Researcher: The target is a DUF1318 domain-containing protein from Sphingomonas, possibly just one domain of it: MRRALLLAAGAVALLAGPAPAQNSPVIAAARLAGQVGERYDGFLGTVQPQGGIVRSATDGVNIRRRTLYARFAAQRGVSPAEVGITAGCTLLARVQVGEAYLLSDNVWRRRQPGESAPVPSYCTGG

The starting design is an 86-residue minibinder: MLTPADILLIRILILQLLPKDLIDEFTSERIKKSAEELEKWKEELENIPDEEVTEEEKEEVNEQIDKAKDMLEEAAKEVAEAEANQ

A model of the two together, with the target as the first chain:
Amino acid sequence: MRRALLLAAGAVALLAGPAPAQNSPVIAAARLAGQVGERYDGFLGTVQPQGGIVRSATDGVNIRRRTLYARFAAQRGVSPAEVGITAGCTLLARVQVGEAYLLSDNVWRRRQPGESAPVPSYCTGG
Amino acid sequence: MLTPADILLIRILILQLLPKDLIDEFTSERIKKSAEELEKWKEELENIPDEEVTEEEKEEVNEQIDKAKDMLEEAAKEVAEAEANQ
């Protein structure tokens, strides 16, 4: 029953329309500028304090992510933090050259040319 | 704690989420790479030791991979149609 909840309620959330597409240009520009990046815990972070549209767009992404992590966690009987860290593995794998990211040592970095995506070693699957 | 099957399900979930929340372009190349990742994860599922994954979990992960593939094929058709109209 709880697994079907993820699919049924999540089908609308997972397959729901492209309303969030309005945030994509702001986040895209902020990533290129090194203002936001993926964190190891599965959330988007601001490298330096941000206000205005960058902060608002970042908060919007994180609200949706938090909701999804909490629903998955409830269905599986695990903590949302574990789900977030696992999702972070996938998100960090997609960090592009020049983009910022934050690992568990809380040091913001930029992926350099020639470097592999910044996927931590604990991410190699159970 | 999270099982290997849960980890794969989370990857599939994030893959489906990215086009809506992130700056991923809806391009044929991106769609093709996503499909290749799904096939790679299917191989990972088959390589999980039998004691770490149940048949029910294998069926669930495979079902979600198949659904994600269908979603990607539909997205590819929509991208091709949108490109033709632009």

Where does it sit?

Modeller: Mainly against the target's helices. The binder's first helix lays I7, L9, I10, I14 and L17 on a largely nonpolar patch that includes target L68, Y69, F72, V83, T86, A87 and L91. Around it, binder D6, D21 and E37 pair with target R76, R64 and R94, respectively. All structures and binding effects here are predicted, not measured.

Researcher: What does M1K/D6Y do?

Modeller: Predicted binding is greatly reduced, and the mutant has no reliable pose. Binder M1, at the chain's tip, rested against target E82, while D6 touched target F72 and formed a salt bridge with R76. Tyrosine cannot supply that charge, though either edit could be responsible.

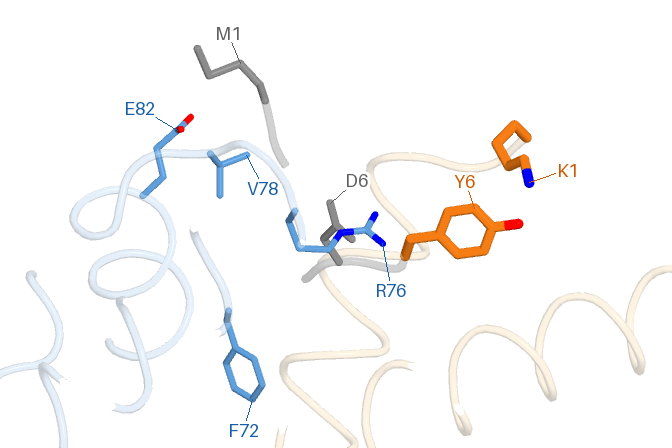
M1K/D6Y near target F72, R76, V78 and E82, with old side chains gray, new ones orange and target residues blue. Each close-up shows one of several predicted models, with close polar atoms joined by dashes; the description keeps to bonds found in a majority of the models.

Researcher: And R30K, in the second helix?

Modeller: Computed binding goes down. Binder R30 sat near the like-charged target R94, whereas lysine makes no lasting contact. The binder shifts, and its K20 backbone gains a hydrogen bond to target N23. These contacts don't explain the loss.

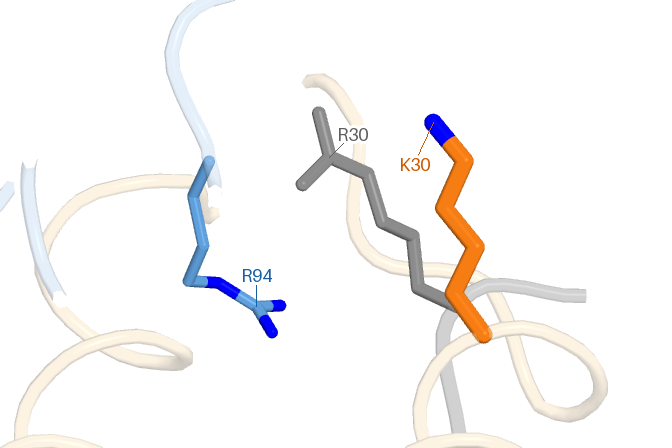
R30K beside target R94.

Researcher: What about D21S, at the end of the first helix?

Modeller: It is predicted to weaken binding sharply, with no dependable pose. Binder D21 lay against target R64 and formed a salt bridge with it. Neutral serine probably gives up a useful anchor.

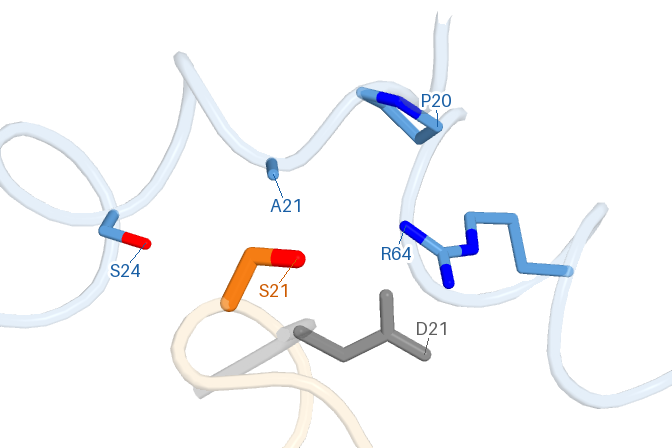
D21S with target P20, A21, S24 and R64.

Researcher: How does L13K fare?

Modeller: Computed binding goes up greatly, and this becomes the working design. Leucine, midway along the first helix, only grazed target F72. Lysine lies against both target L68 and F72, as the pose shifts and binder L2 leaves target T86. Its long hydrocarbon stem may cover the patch while its charged tip stays in water.

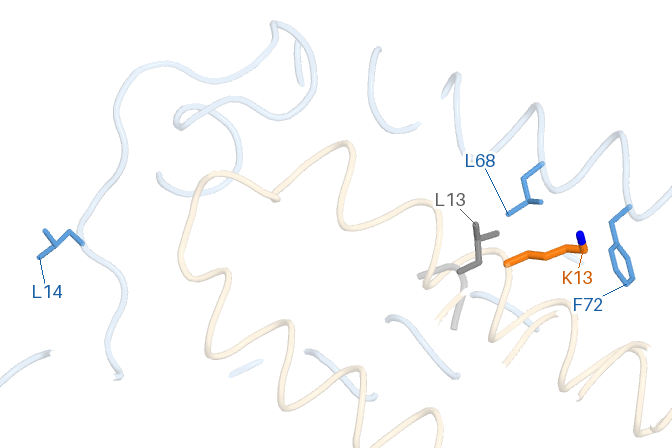
L13K with target L14, L68 and F72.

Researcher: What happens with D6S/L17A?

Modeller: The predicted effect is strongly negative. Serine loses the binder's D6 contacts with target F72 and R76. Binder L17 lay along target R64 and R65, but alanine touches L68 instead. The helix resettles: binder I7 loses target T86, and binder L9 and I10 lose target F72. New contacts from binder L9, I14 and L22 apparently cannot compensate. The two edits' shares can't be separated.

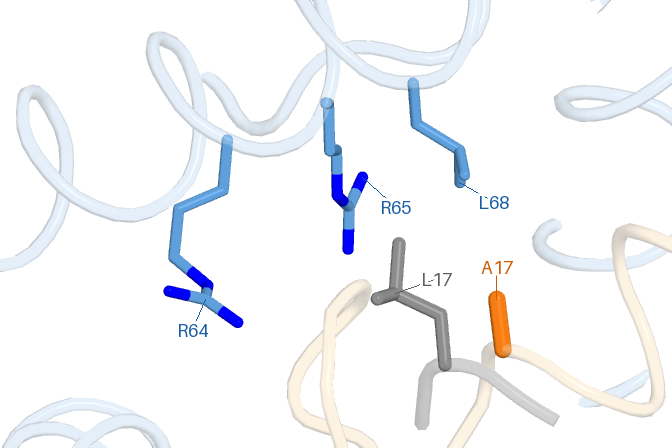
L17A with target R64, R65 and L68.

Researcher: And L9Y?

Modeller: Predicted binding falls steeply, and the mutant's placement is uncertain. Binder L9 rested on target F72. An aromatic partner might seem suitable, but tyrosine may be too bulky or rigid here.

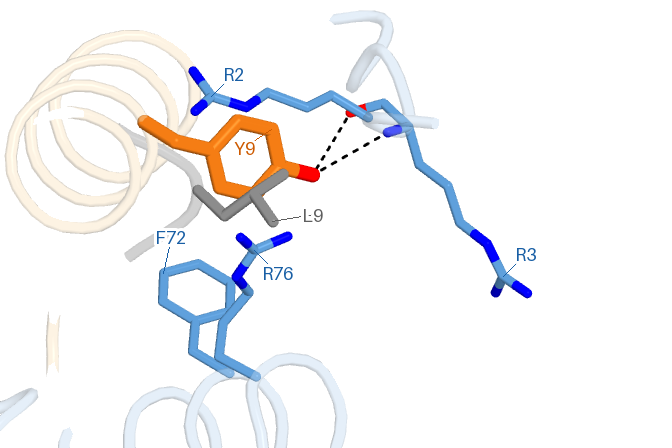
L9Y with target R2, R3, F72 and R76.

Researcher: What does D21E do?

Modeller: It is predicted to weaken binding. Both acids touch target V61, but the salt bridge moves from target R64 to R65 and the pose shifts. Charge alone seems insufficient, and aspartate's shorter reach may fit better.

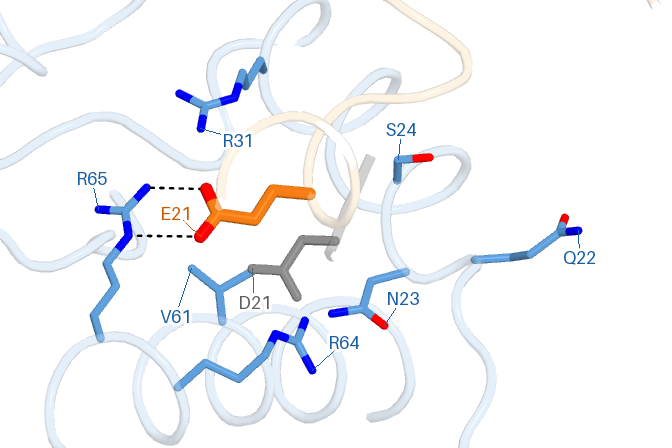
D21E with target Q22, N23, S24, R31, V61, R64 and R65.

Researcher: How about R11Q/D24S?

Modeller: Computed binding drops a long way, with no trustworthy pose. Binder R11, in the first helix, donated a hydrogen bond to the backbone of target T124, while loop residue D24 had no persistent contact. Glutamine may fall short of that backbone, but neither edit is isolated.

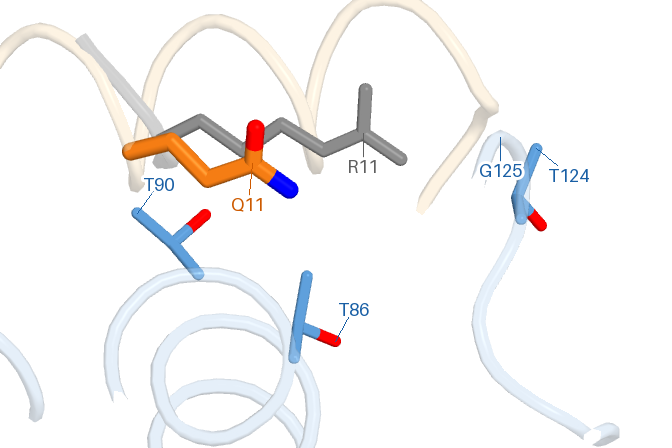
R11Q overlaid on the working design's pose, with target T86, T90, T124 and G125.

Researcher: And T27M, in the loop after the first helix?

Modeller: The predicted effect is large and negative, and the pose is unresolved. Binder T27 had no stable target contact, so the interface offers no explanation. It might help shape the loop.

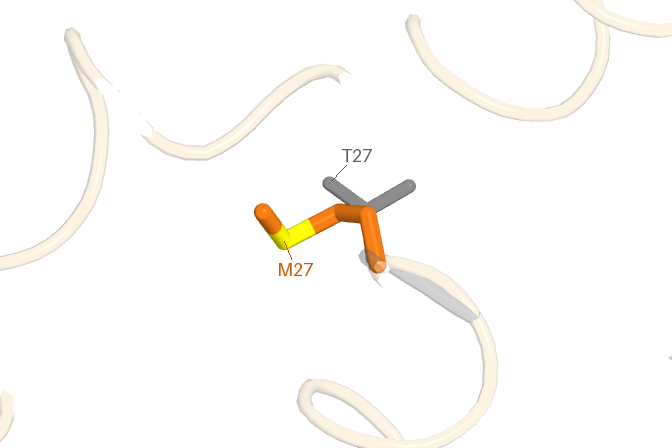
T27M overlaid on the working design's pose, with no target residue close enough to draw.

Researcher: What comes of L15S?

Modeller: Predicted binding is much reduced, without a reliable pose. Binder L15 only brushed target R94, too little to explain this. Serine is less hydrophobic and less suited to helices, so it may unsettle the first helix.

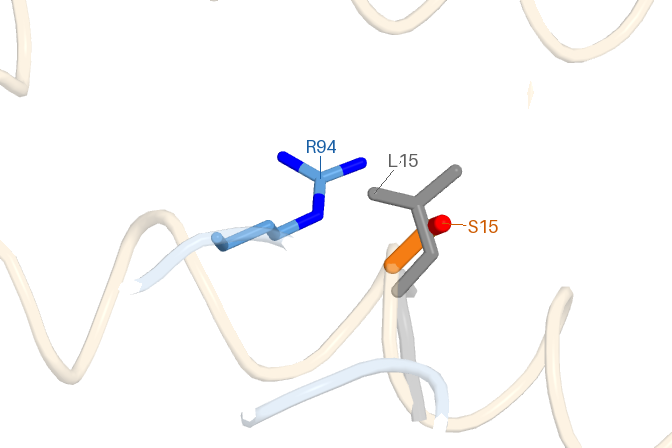
L15S beside target R94.

Researcher: What about E60Q/E83L, in the third helix?

Modeller: Computed binding goes down sharply, and no pose is convincing. Binder E60 lightly touched target R76, and E83 had no regular partner. Removing two acids may lessen attraction to this arginine-rich site, though the contacts say little about either edit.

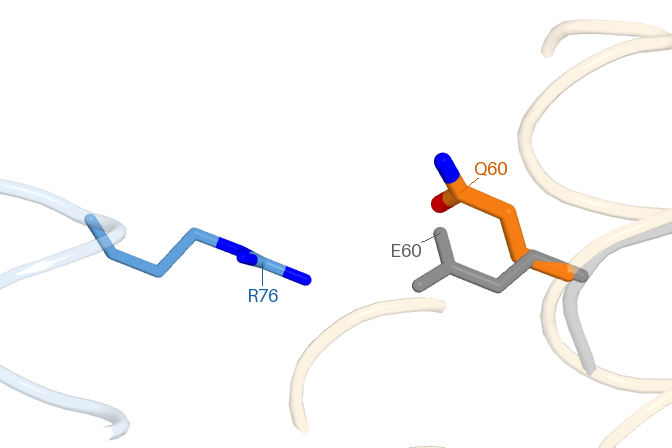
E60Q overlaid on the working design's pose, with target R76.

Researcher: And D21E/E44S?

Modeller: The pair is predicted to weaken binding greatly. Binder E21 keeps the salt bridge to target R64 and lies against it instead of V61. In the second helix, serine loses a faint contact with target G125. As the pose shifts, binder L2 and L15 gain target T86 and R94, respectively, but binder E37 loses its salt bridge to R94. That loss may contribute, and keeping the R64 bridge is evidently not enough.

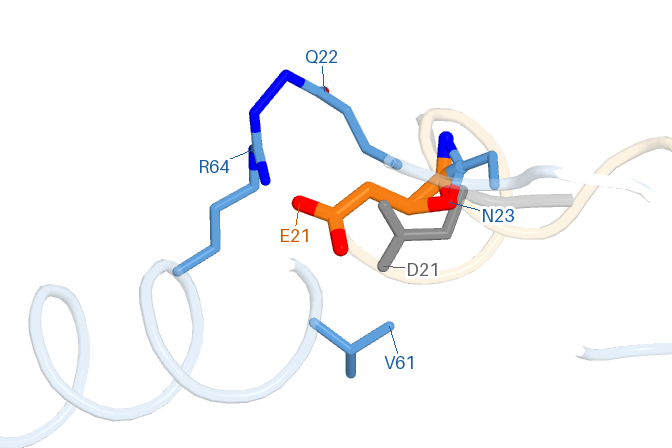
D21E with target Q22, N23, V61 and R64.

Researcher: How does D21P/E37L do?

Modeller: The predicted effect is heavily negative, with the binder's position in doubt. The edits remove the acids that paired with target R64 and R94, and proline also restricts the backbone. Any of these changes could matter.

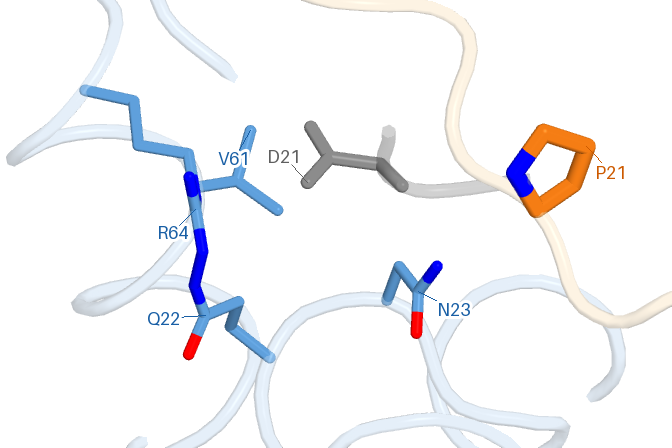
D21P overlaid on the working design's pose, with target Q22, N23, V61 and R64.

Researcher: What does D6Y do alone?

Modeller: Computed binding falls greatly, again without a dependable pose. This isolates the loss of binder D6, which touched target F72 and paired with R76. Every mutant replacing it fares badly, suggesting that a small acid suits this edge of the patch.

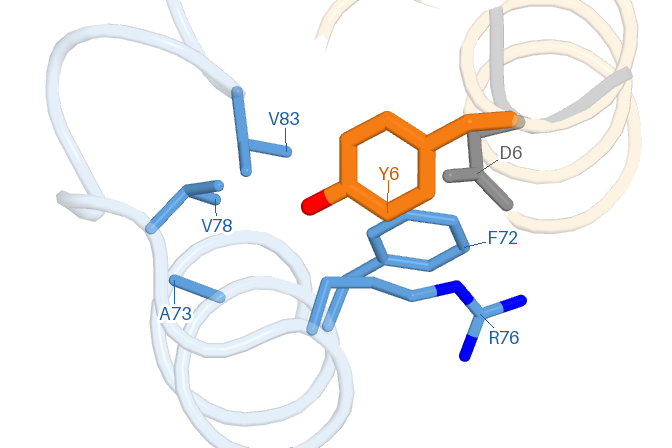
D6Y overlaid on the working design's pose, with target F72, A73, R76, V78 and V83.

Researcher: And I23P/K33E?

Modeller: Predicted binding is improved, and both edits join the working design. Binder loop position 23 trades a light touch on target N23 for one on S24. In the second helix, K33 skimmed target A93, R94 and Q96, while glutamate has no consistent contact. The pose shifts, and binder R30 now hydrogen-bonds to the target's R94 backbone and rests on Q96. Proline may stiffen the loop, and glutamate may ease repulsion near R94, but neither can be credited alone.

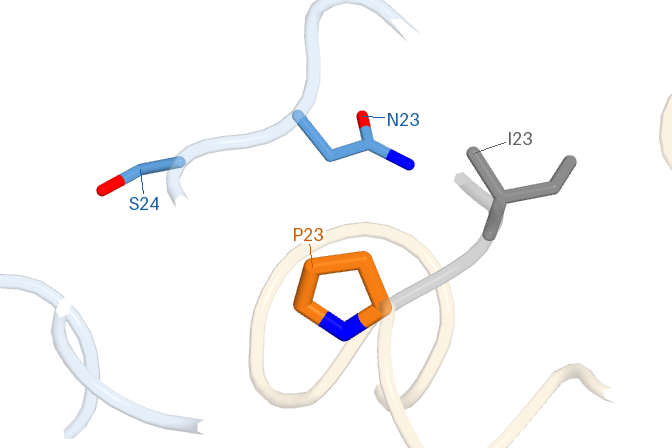
I23P with target N23 and S24.

Researcher: What about P19I?

Modeller: It is predicted to strengthen binding and is carried forward. Neither side chain, late in the first helix, holds a target contact. However, binder L18 gains target L91, L22 gains target S24, and the D24 backbone hydrogen-bonds to that serine. Binder D21 leaves target V61, and E25 loses a salt bridge to target R94. Replacing proline probably lets the helix end and loop settle differently.

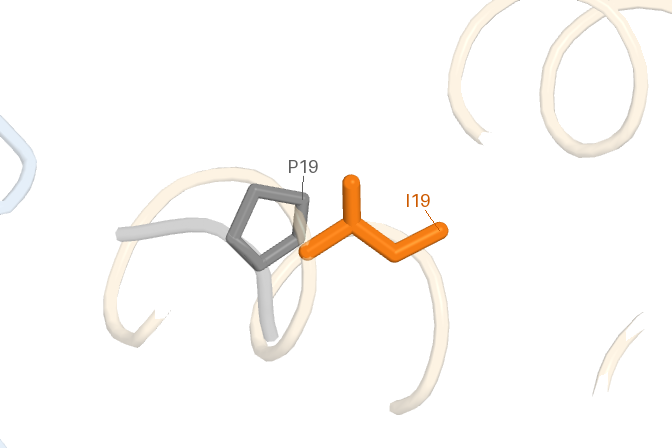
P19I, with no target residue close enough to draw.

Researcher: Which design comes out best overall?

Modeller: The one carrying L13K/P19I/I23P/K33E, with a confidently modelled interface and much stronger predicted binding than the start: MLTPADILLIRIKILQLLIKDLPDEFTSERIKESAEELEKWKEELENIPDEEVTEEEKEEVNEQIDKAKDMLEEAAKEVAEAEANQ

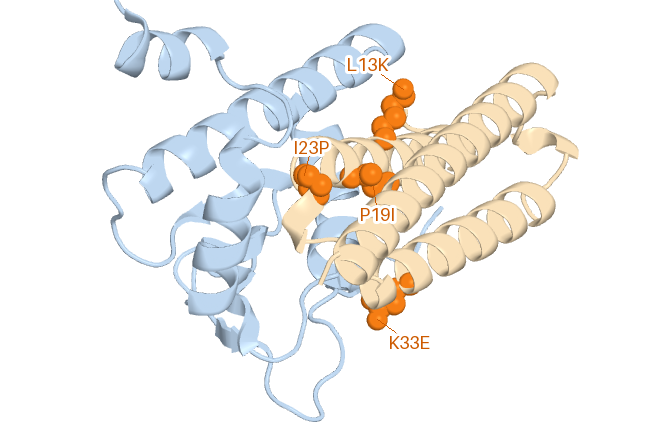
The final complex, with the target pale blue, the binder pale orange and side chains that differ from the start as orange spheres.

Researcher: So what does this target want from a binder?

Modeller: The predictions favor a helix with aliphatic side chains at binder positions 7, 9, 10, 14, 17 and 18, covering the patch around target L68, F72, T86, A87 and L91, with lysine at 13 lying over L68 and F72.

Around that patch, they favor acids facing arginines: binder D6 and E60 at target R76, D21 at R64, E25 at R31, and E37 at R94. Binder R30 reaches the target's R94 backbone, and binder loop residues 22 to 24 meet target S24. Isoleucine is preferred to proline at binder 19, and P23 with E33 is favored as a pair.

They argue against tyrosine at binder 6 or 9, shortening R30 to lysine, and replacing D21, even with glutamate. They also caution against serine at 15 and methionine at 27, although those binder positions make little or no target contact.